The target was a DUF4375 domain-containing protein from Campylobacter.

Target sequence: MTDLKIEKNFLPWIYYWIKEASDIKQQKMHWLNEDNIDGGVSSYVELMCSLFDDLNFDDFVENTVSTLGFSDELINSLHDFRDELRNYIAEDDNDDEAIIKDPNWQIVVKKAQNVIVTWNKYKQVSKNNQNLQ

Starting antibody Fv, numbered sequentially along each chain: VH: QVQLQESGPGLVKPSETLSLTCAVSGYSISSGYYWGWIRQPPGKGLEWIGSIYHEEFTYYNPSLKSRVTISVDTSKNQFSLKLSSVTAADTAVYYCAGQHILDFTILNWGQGTLVTVSS VL: QSVLTQPPSVSAAPGQKVTISCSGSSSNIGRFSMSWYQQLPGTAPKLLIYDDDERLSGIPDRFSGSKSGTSATLGITGLQTGDEADYYCGTVDSSPEQVFGGGTKLEIK

The predicted pose of the binder on its target:
Amino acid sequence: MTDLKIEKNFLPWIYYWIKEASDIKQQKMHWLNEDNIDGGVSSYVELMCSLFDDLNFDDFVENTVSTLGFSDELINSLHDFRDELRNYIAEDDNDDEAIIKDPNWQIVVKKAQNVIVTWNKYKQVSKNNQNLQ
Amino acid sequence: QVQLQESGPGLVKPSETLSLTCAVSGYSISSGYYWGWIRQPPGKGLEWIGSIYHEEFTYYNPSLKSRVTISVDTSKNQFSLKLSSVTAADTAVYYCAGQHILDFTILNWGQGTLVTVSS
Amino acid sequence: QSVLTQPPSVSAAPGQKVTISCSGSSSNIGRFSMSWYQQLPGTAPKLLIYDDDERLSGIPDRFSGSKSGTSATLGITGLQTGDEADYYCGTVDSSPEQVFGGGTKLEIK
């Protein structure tokens, strides 16, 4: 039986996890099941494993992004976020509520938010430039 | 400026291979798009067949994966679809498409070409 | 059957408004941004809305999109006879693949 699996560097999945890292309300919804309107279930550990183990996020940041024609602003924000995320140390990886409340995690959240801003700016510009009708 | 144009036989016999080519103009096929194929049986909805990025990264509809090959010819600025072992159920309008690298959104559609599978 | 569920048809008079729903799951609409496509009779589809609610350049503001949970809605106000078309929602599914709704035929009566 072949399981469904994520292809390396699949960009919609990379964006999804960065968006979750950027959004405390979404983390509360998915990690803590608070007001969960979309049925998603995840955790800090799932975010870390998905980005670094499943999606090869280090390789994406170091190698793949330079081949995609991204703006320097977006590339730099991705590096900053990856570095901050890698440097974060949770006291207990399984205590999602404590992680969400950790001031050091808020630094990671702000870096993720900057990626989302620069990513969406690049996407909007490139879609408008490519629109022929 | 980006234009997509399908070409290929409009009639294919059962059990044979359907082969289509999409010519890309106004944009380099090596640049940052996923290049895809979507089909629509007459009077029915849209079905994604598959997409390719850089000759290496292919994504196929699981229901068609065993019969589908998508490839790129960078020297001609074209990409192609081969669908093997066709039946009447494969009769459809076939669209080629350009999809945004970041989210798979279909930005550009070809005009479509009808392929009929019939004896 | 389609991965995303849309009503088969809706109808309204010129000048009125309609909404077209699209229902999915946590593996698609709940995770990924979605788009709306318009297919006028005898033509290829074209993109109207991306990122749930962003209009493509040149699309009038009487077209709008929204998403909540695993459901999305296309709204069209000030209906014109030229709006008569099939409308498809589309997004990524986590498998990964491009998936579409079954389409909604808008009739202007």
């Amino acid at each position: 039986m072949t399981d469904l699996k994520i292809e390396k560097n699949f960009l919609p999945w990379i964006y999804y996890w960065i968006k979750e890292a950027s959004d405390i309300k979404q983390q509360k919804m998915h990690w803590l099941n608070e007001d969960n309107i979309d049925g998603g279930v995840s955790s800090y550990v799932e975010l870390m494993c998905s980005l670094f183990d499943d999606l090869n996020f280090d390789d994406f940041v170091e190698n793949t992004v330079s081949t995609l024609g991204f703006s320097d602003e977006l590339i730099n924000s991705l590096h900053d976020f990856r570095d901050e995320l890698r440097n974060y140390i949770a006291e207990d990886d399984n205590d999602d509520e404590a992680i969400i409340k950790d001031p050091n995690w808020q630094i990671v959240v702000k870096k993720a938010q900057n990626v989302i801003v620069t990513w969406n700016k690049y996407k909007q510009v490139s879609k408008n430039n490519q629109n022929l009708q | 400026q980006v234009q997509l144009q399908e070409s290929g036989p409009g009639l294919v016999k059962p059990s044979e291979t359907l082969s289509l080519t999409c010519a890309v103009s106004g944009y380099s096929i090596s640049s940052g798009y996923y290049w895809g194929w979507i089909r629509q049986p007459p009077g029915k909805g849209l079905e994604w067949i598959g997409s390719i990025y850089h000759e290496e990264f292919t994504y196929y509809n699981p229901s068609l994966k065993s019969r589908v090959t998508i490839s790129v010819d960078t020297s001609k600025n074209q990409f192609s679809l081969k669908l093997s072992s066709v039946t009447a159920a494969d009769t459809a309008v076939y669209y080629c498409a350009g999809q945004h690298i970041l989210d798979f959104t279909i930005l550009n559609w070809g005009q479509g070409t009808l392929v009929t599978v019939s004896s | 059957q389609s991965v995303l569920t849309q009503p088969p048809s809706v109808s309204a008079a010129p000048g009125q408004k309609v909404t077209i729903s699209c229902s999915g799951s946590s593996s698609n609409i709940g995770r990924f941004s979605m788009s709306w496509y318009q297919q006028l009779p005898g033509t290829a589809p074209k993109l109207l809305i991306y990122d749930d609610d962003e209009r493509l350049s040149g699309i009038p503001d009487r077209f709008s999109g929204s998403k909540s949970g695993t459901s999305a809605t296309l709204g069209i106000t000030g209906l014109q006879t030229g709006d008569e078309a099939d409308y498809y929602c589309g997004t990524v599914d986590s498998s990964p693949e491009q998936v579409f709704g079954g389409g909604t035929k808008l009739e202007i009566k």

All structures and outcomes here were computed predictions, not measurements.

The first candidate substituted L to P at light position 56 and was about as likely to bind as the starting design, by the model. Leucine had rested against target N131, whereas proline lay against neighboring L132. Trading one small contact for another apparently mattered little, and the starting design remained the current lead.

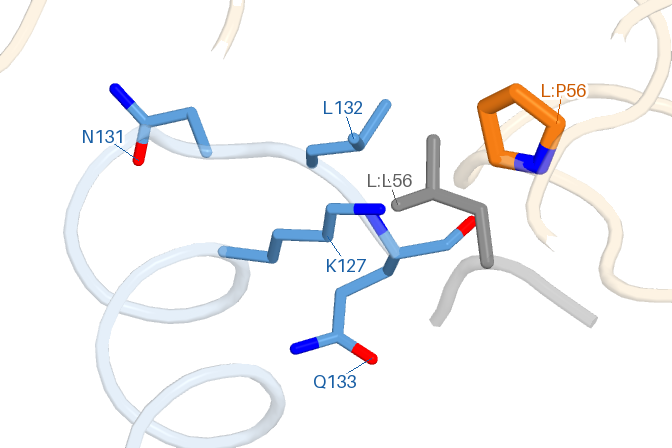
L to P at light position 56, with the old side chain gray, the new one orange, and target K127, N131, L132 and Q133 blue. The close-ups each come from a single predicted structure, whose polar contacts are dashed; some don't hold up in repeat predictions, and the text doesn't count them.

Substituting Y to S at heavy position 34 also left the predicted chance of binding about level. The tyrosine had only grazed target F10 and L11, and serine made no lasting contact, which suggested that the ring contributed little in this design. The substitution was not kept.

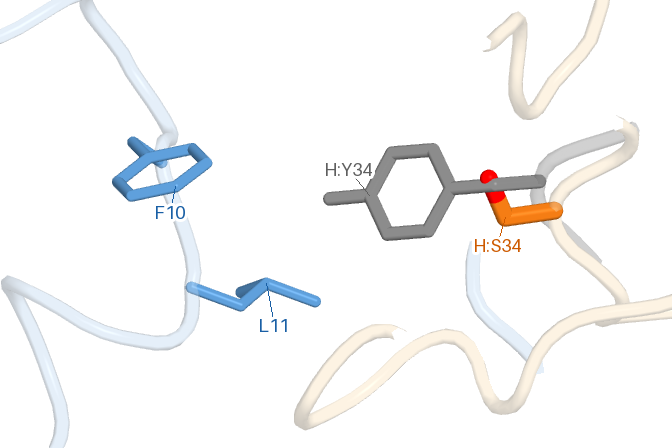
Y to S at heavy position 34, beside target F10 and L11.

The next candidate combined Y to V at heavy position 27, Y to T at heavy position 33 and D to Y at light position 51. The model rated it far less likely to bind, and it was dropped. Both original tyrosines had leaned on target Q130, with heavy Y33 adding a hydrogen bond, and neither smaller replacement held on. Light Y51 still touched target K123 but, being uncharged, lost the aspartate's salt bridge. Any of these losses could have contributed.

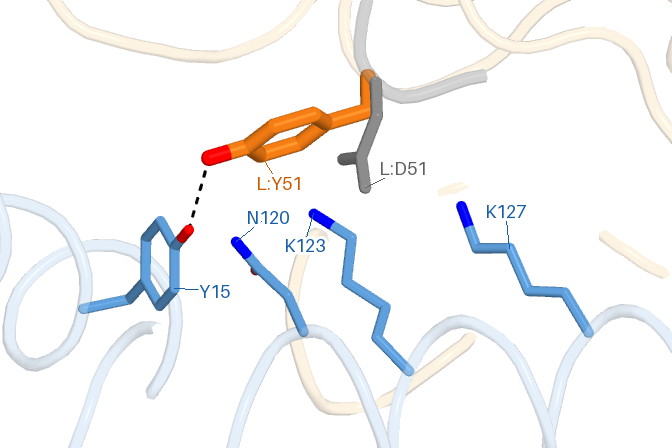
D to Y at light position 51, with target Y15, N120, K123 and K127.

With Y to W at light position 50, a framework site, modelled binding was about as likely as before. The larger ring reached target K123 as well as K127, but heavy T105 lost its hydrogen bond to K127 and heavy H100 drew away from K123. Gains and losses may have cancelled, and the current lead stood.

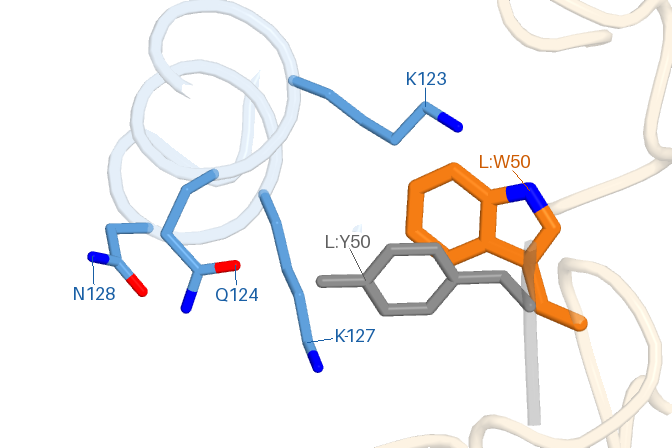
Y to W at light position 50, near target K123, Q124, K127 and N128.

An F to W substitution at heavy position 104, in CDR-H3, made binding more likely, by the model. Phenylalanine had found no consistent partner, while tryptophan settled against target F10, although heavy Y59 lost its contact there. The larger indole probably spanned a gap to this aromatic side chain. This candidate became the current lead.

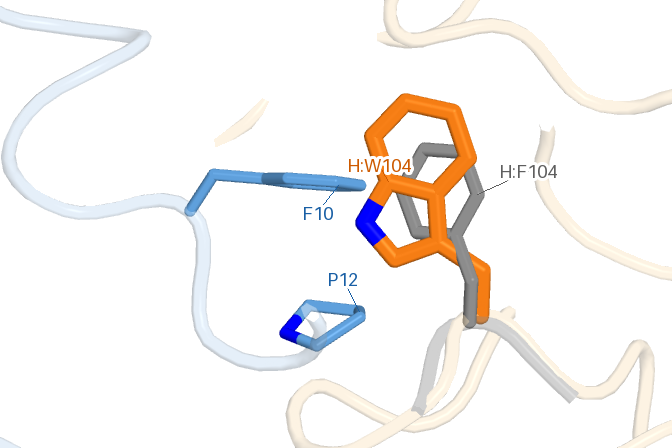
F to W at heavy position 104, beside target F10 and P12.

On that background, H to D at heavy position 100 raised the predicted likelihood of binding again. Histidine had hydrogen-bonded to target S126 and lain against K127, whereas aspartate formed a salt bridge with that lysine. The new charge pair seemed to outweigh the losses, which included the bridge from heavy D103 to target K123. Heavy D100 was carried forward with W104.

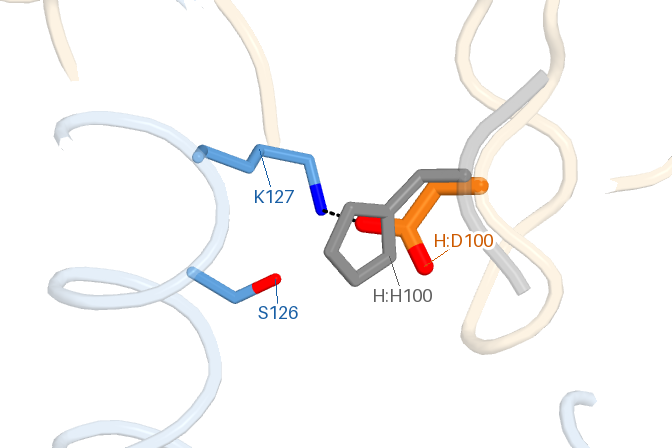
H to D at heavy position 100, with target S126 and K127.

A candidate carrying L to Y at heavy position 107 was less likely to bind than the current lead, according to the model. Leucine had touched target K127 and Q130. Tyrosine hydrogen-bonded to K127 and reached L132, but heavy D100 and D103 both lost their salt bridges to that lysine. A bulky neutral group had plausibly displaced better, charged partners, and it was not retained.

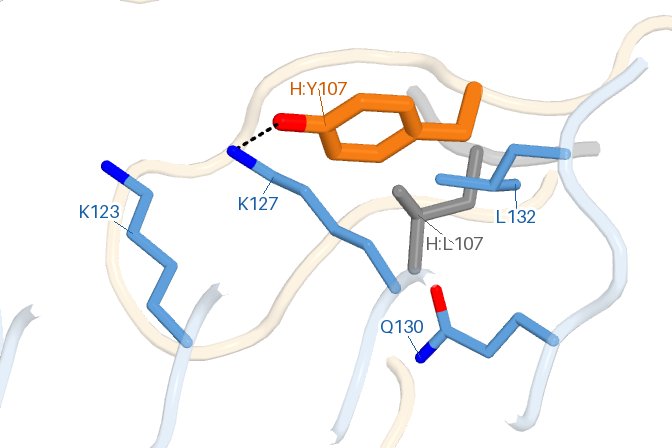
L to Y at heavy position 107, among target K123, K127, Q130 and L132.

The heavy chain then received Y to L at position 53, Y to F at position 59 and L to F at position 102, which together made binding less likely in the prediction. Heavy L53 moved against target L68, and heavy F59 added contact with target F10. Heavy F102 kept target F70 but exchanged Y122 and K123 for Y15 and W119, while the bridge from heavy D100 to target K127 disappeared. The larger ring may have shifted CDR-H3, though this candidate could not isolate the cause. None of the substitutions was kept.

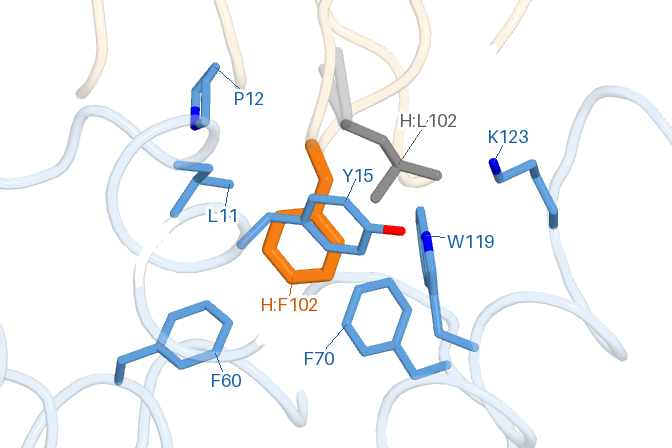
L to F at heavy position 102, with target residues including Y15, F70, W119 and K123.

Next came Y to N at heavy position 53, L to D at heavy position 107 and R to K at light position 31. By the model, this candidate was more likely to bind. Heavy position 53 stayed marginal to the interface, and light K31 lay against target W13 and Y16 as arginine had. Heavy D107 gave up leucine's contact with target Q130 but formed a salt bridge with K127, while heavy D103 regained its bridge to target K123. The added charge was a plausible explanation, though it was not tested alone. All three substitutions entered the current lead.

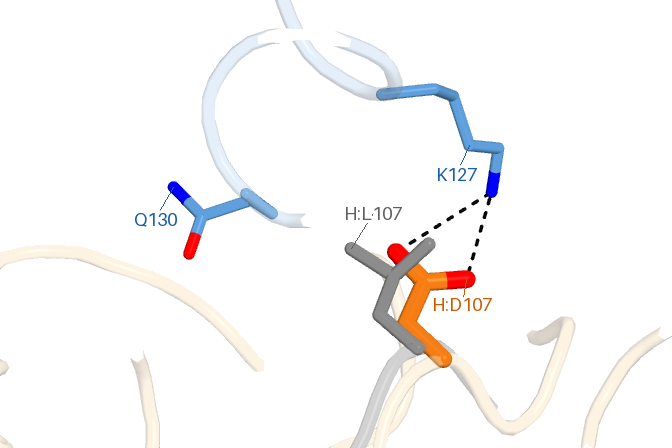
L to D at heavy position 107, beside target K127 and Q130.

Combining T to K at heavy position 58, L to E at heavy position 102 and K to A at light position 31 made predicted binding far less likely. Heavy position 58 went from no stable contact to brushing target L4 and K5, and light A31 kept target Y16 but lost W13. Heavy E102 lost target W119 and placed a carboxylate against F70 and Y122. Burying charge among aromatic rings is usually costly and may have hurt here, even with target K123 nearby. The combination was set aside.

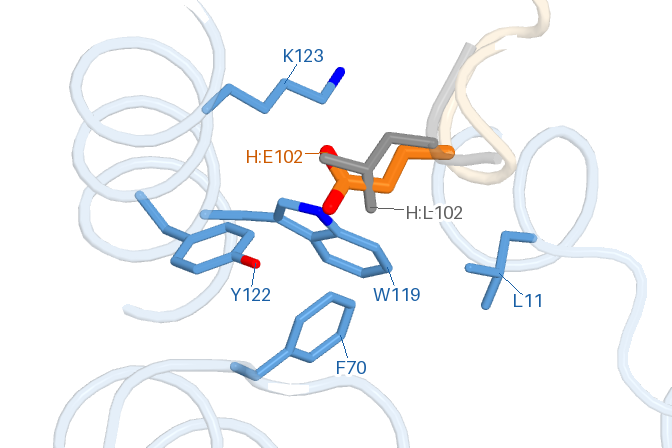
L to E at heavy position 102, among target L11, F70, W119, Y122 and K123.

After F to E at light position 32, in CDR-L1, the antibody was far less likely to bind, by the model. Phenylalanine had nestled against target P12 and W13, whereas glutamate made no persistent contact. Proline and tryptophan offer ring faces that suit an aromatic partner, so losing that packing probably explained the drop. Light F32 stayed.

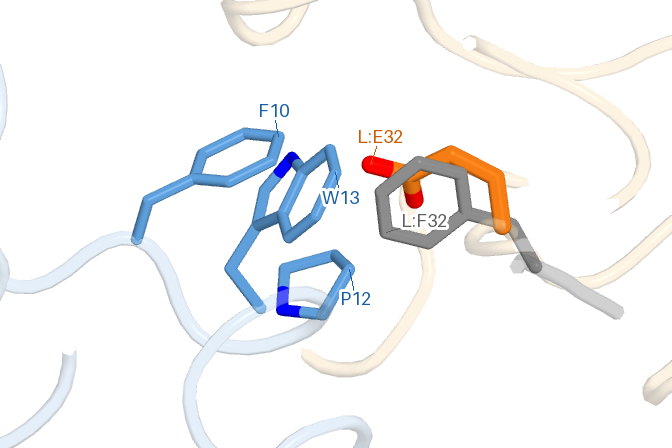
F to E at light position 32, near target F10, P12 and W13.

Tried alone, L to F at heavy position 102 lowered the modelled chance of binding. Both side chains touched target F70, W119, Y122 and K123, but heavy D103 lost its bridge to target K127 and heavy W104 parted from target P12. The extra bulk seemed to disturb its neighbors in the loop, so the current lead kept leucine.

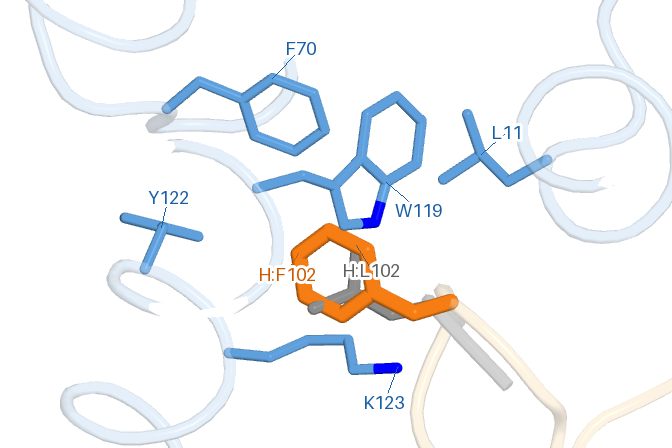
L to F at heavy position 102, with target L11, F70, W119, Y122 and K123.

Another candidate joined L to G at heavy position 102, W to E at heavy position 104 and L to I at light position 56. The model judged it far less likely to bind, and it was discarded. Glycine only skimmed the pocket that leucine had filled, heavy E104 kept target P12 but lost F10, and light position 56 switched from target N131 to K127. Lost hydrophobic packing in CDR-H3 was the likeliest cause, although the effects could not be separated.

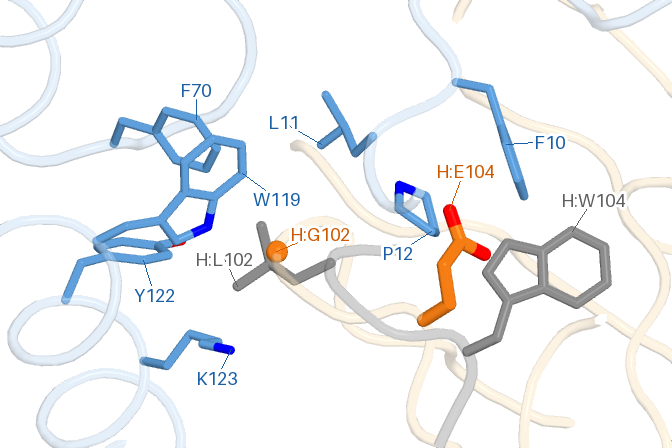
L to G at heavy position 102 and W to E at heavy position 104, with target residues including F10, P12, F70, W119 and Y122.

Substituting I to V at heavy position 101 left the predicted likelihood of binding essentially unchanged. Both branched side chains sat against target L11, so isoleucine's extra carbon appeared dispensable. The current lead was retained.

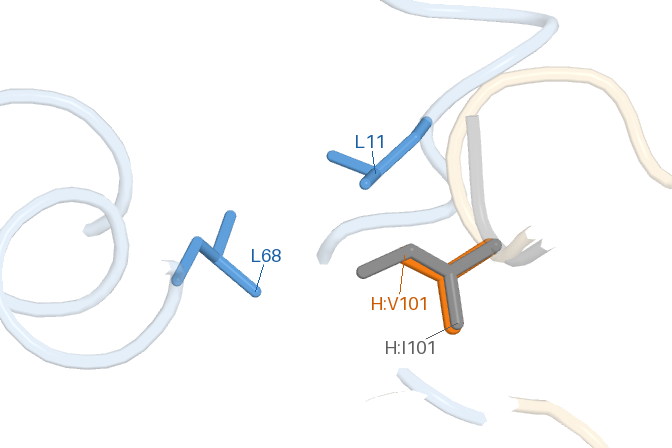
I to V at heavy position 101, beside target L11 and L68.

The best design carried heavy N53, D100, W104 and D107 with light K31. By the model, it was far more likely to bind than the start, and its interface was predicted with confidence.

Final sequence: VH: QVQLQESGPGLVKPSETLSLTCAVSGYSISSGYYWGWIRQPPGKGLEWIGSINHEEFTYYNPSLKSRVTISVDTSKNQFSLKLSSVTAADTAVYYCAGQDILDWTIDNWGQGTLVTVSS VL: QSVLTQPPSVSAAPGQKVTISCSGSSSNIGKFSMSWYQQLPGTAPKLLIYDDDERLSGIPDRFSGSKSGTSATLGITGLQTGDEADYYCGTVDSSPEQVFGGGTKLEIK

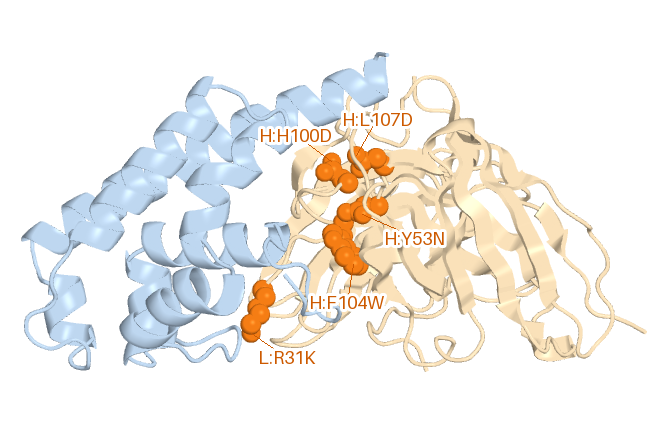
The final complex, with the target pale blue, the binder pale orange and side chains that differ from the start as orange spheres.

Against this target, the predictions favored hydrophobic packing flanked by negative charge. They preferred leucine at heavy position 102, among target F70, W119 and Y122, and aromatic rings on the patch around target F10, P12 and W13, supplied by heavy W104 and light F32. Target K123 and K127 were best served by aspartates at heavy positions 100, 103 and 107 and light position 51, though only heavy D100 was tested in isolation. The heavy Y27 and Y33 contacts with target Q130 also seemed worth preserving. The predictions disfavored a carboxylate at light position 32 and bulky rings at heavy positions 102 and 107. On weaker evidence from combined substitutions, they also argued against emptying the leucine's pocket or putting negative charge at heavy position 102 or 104.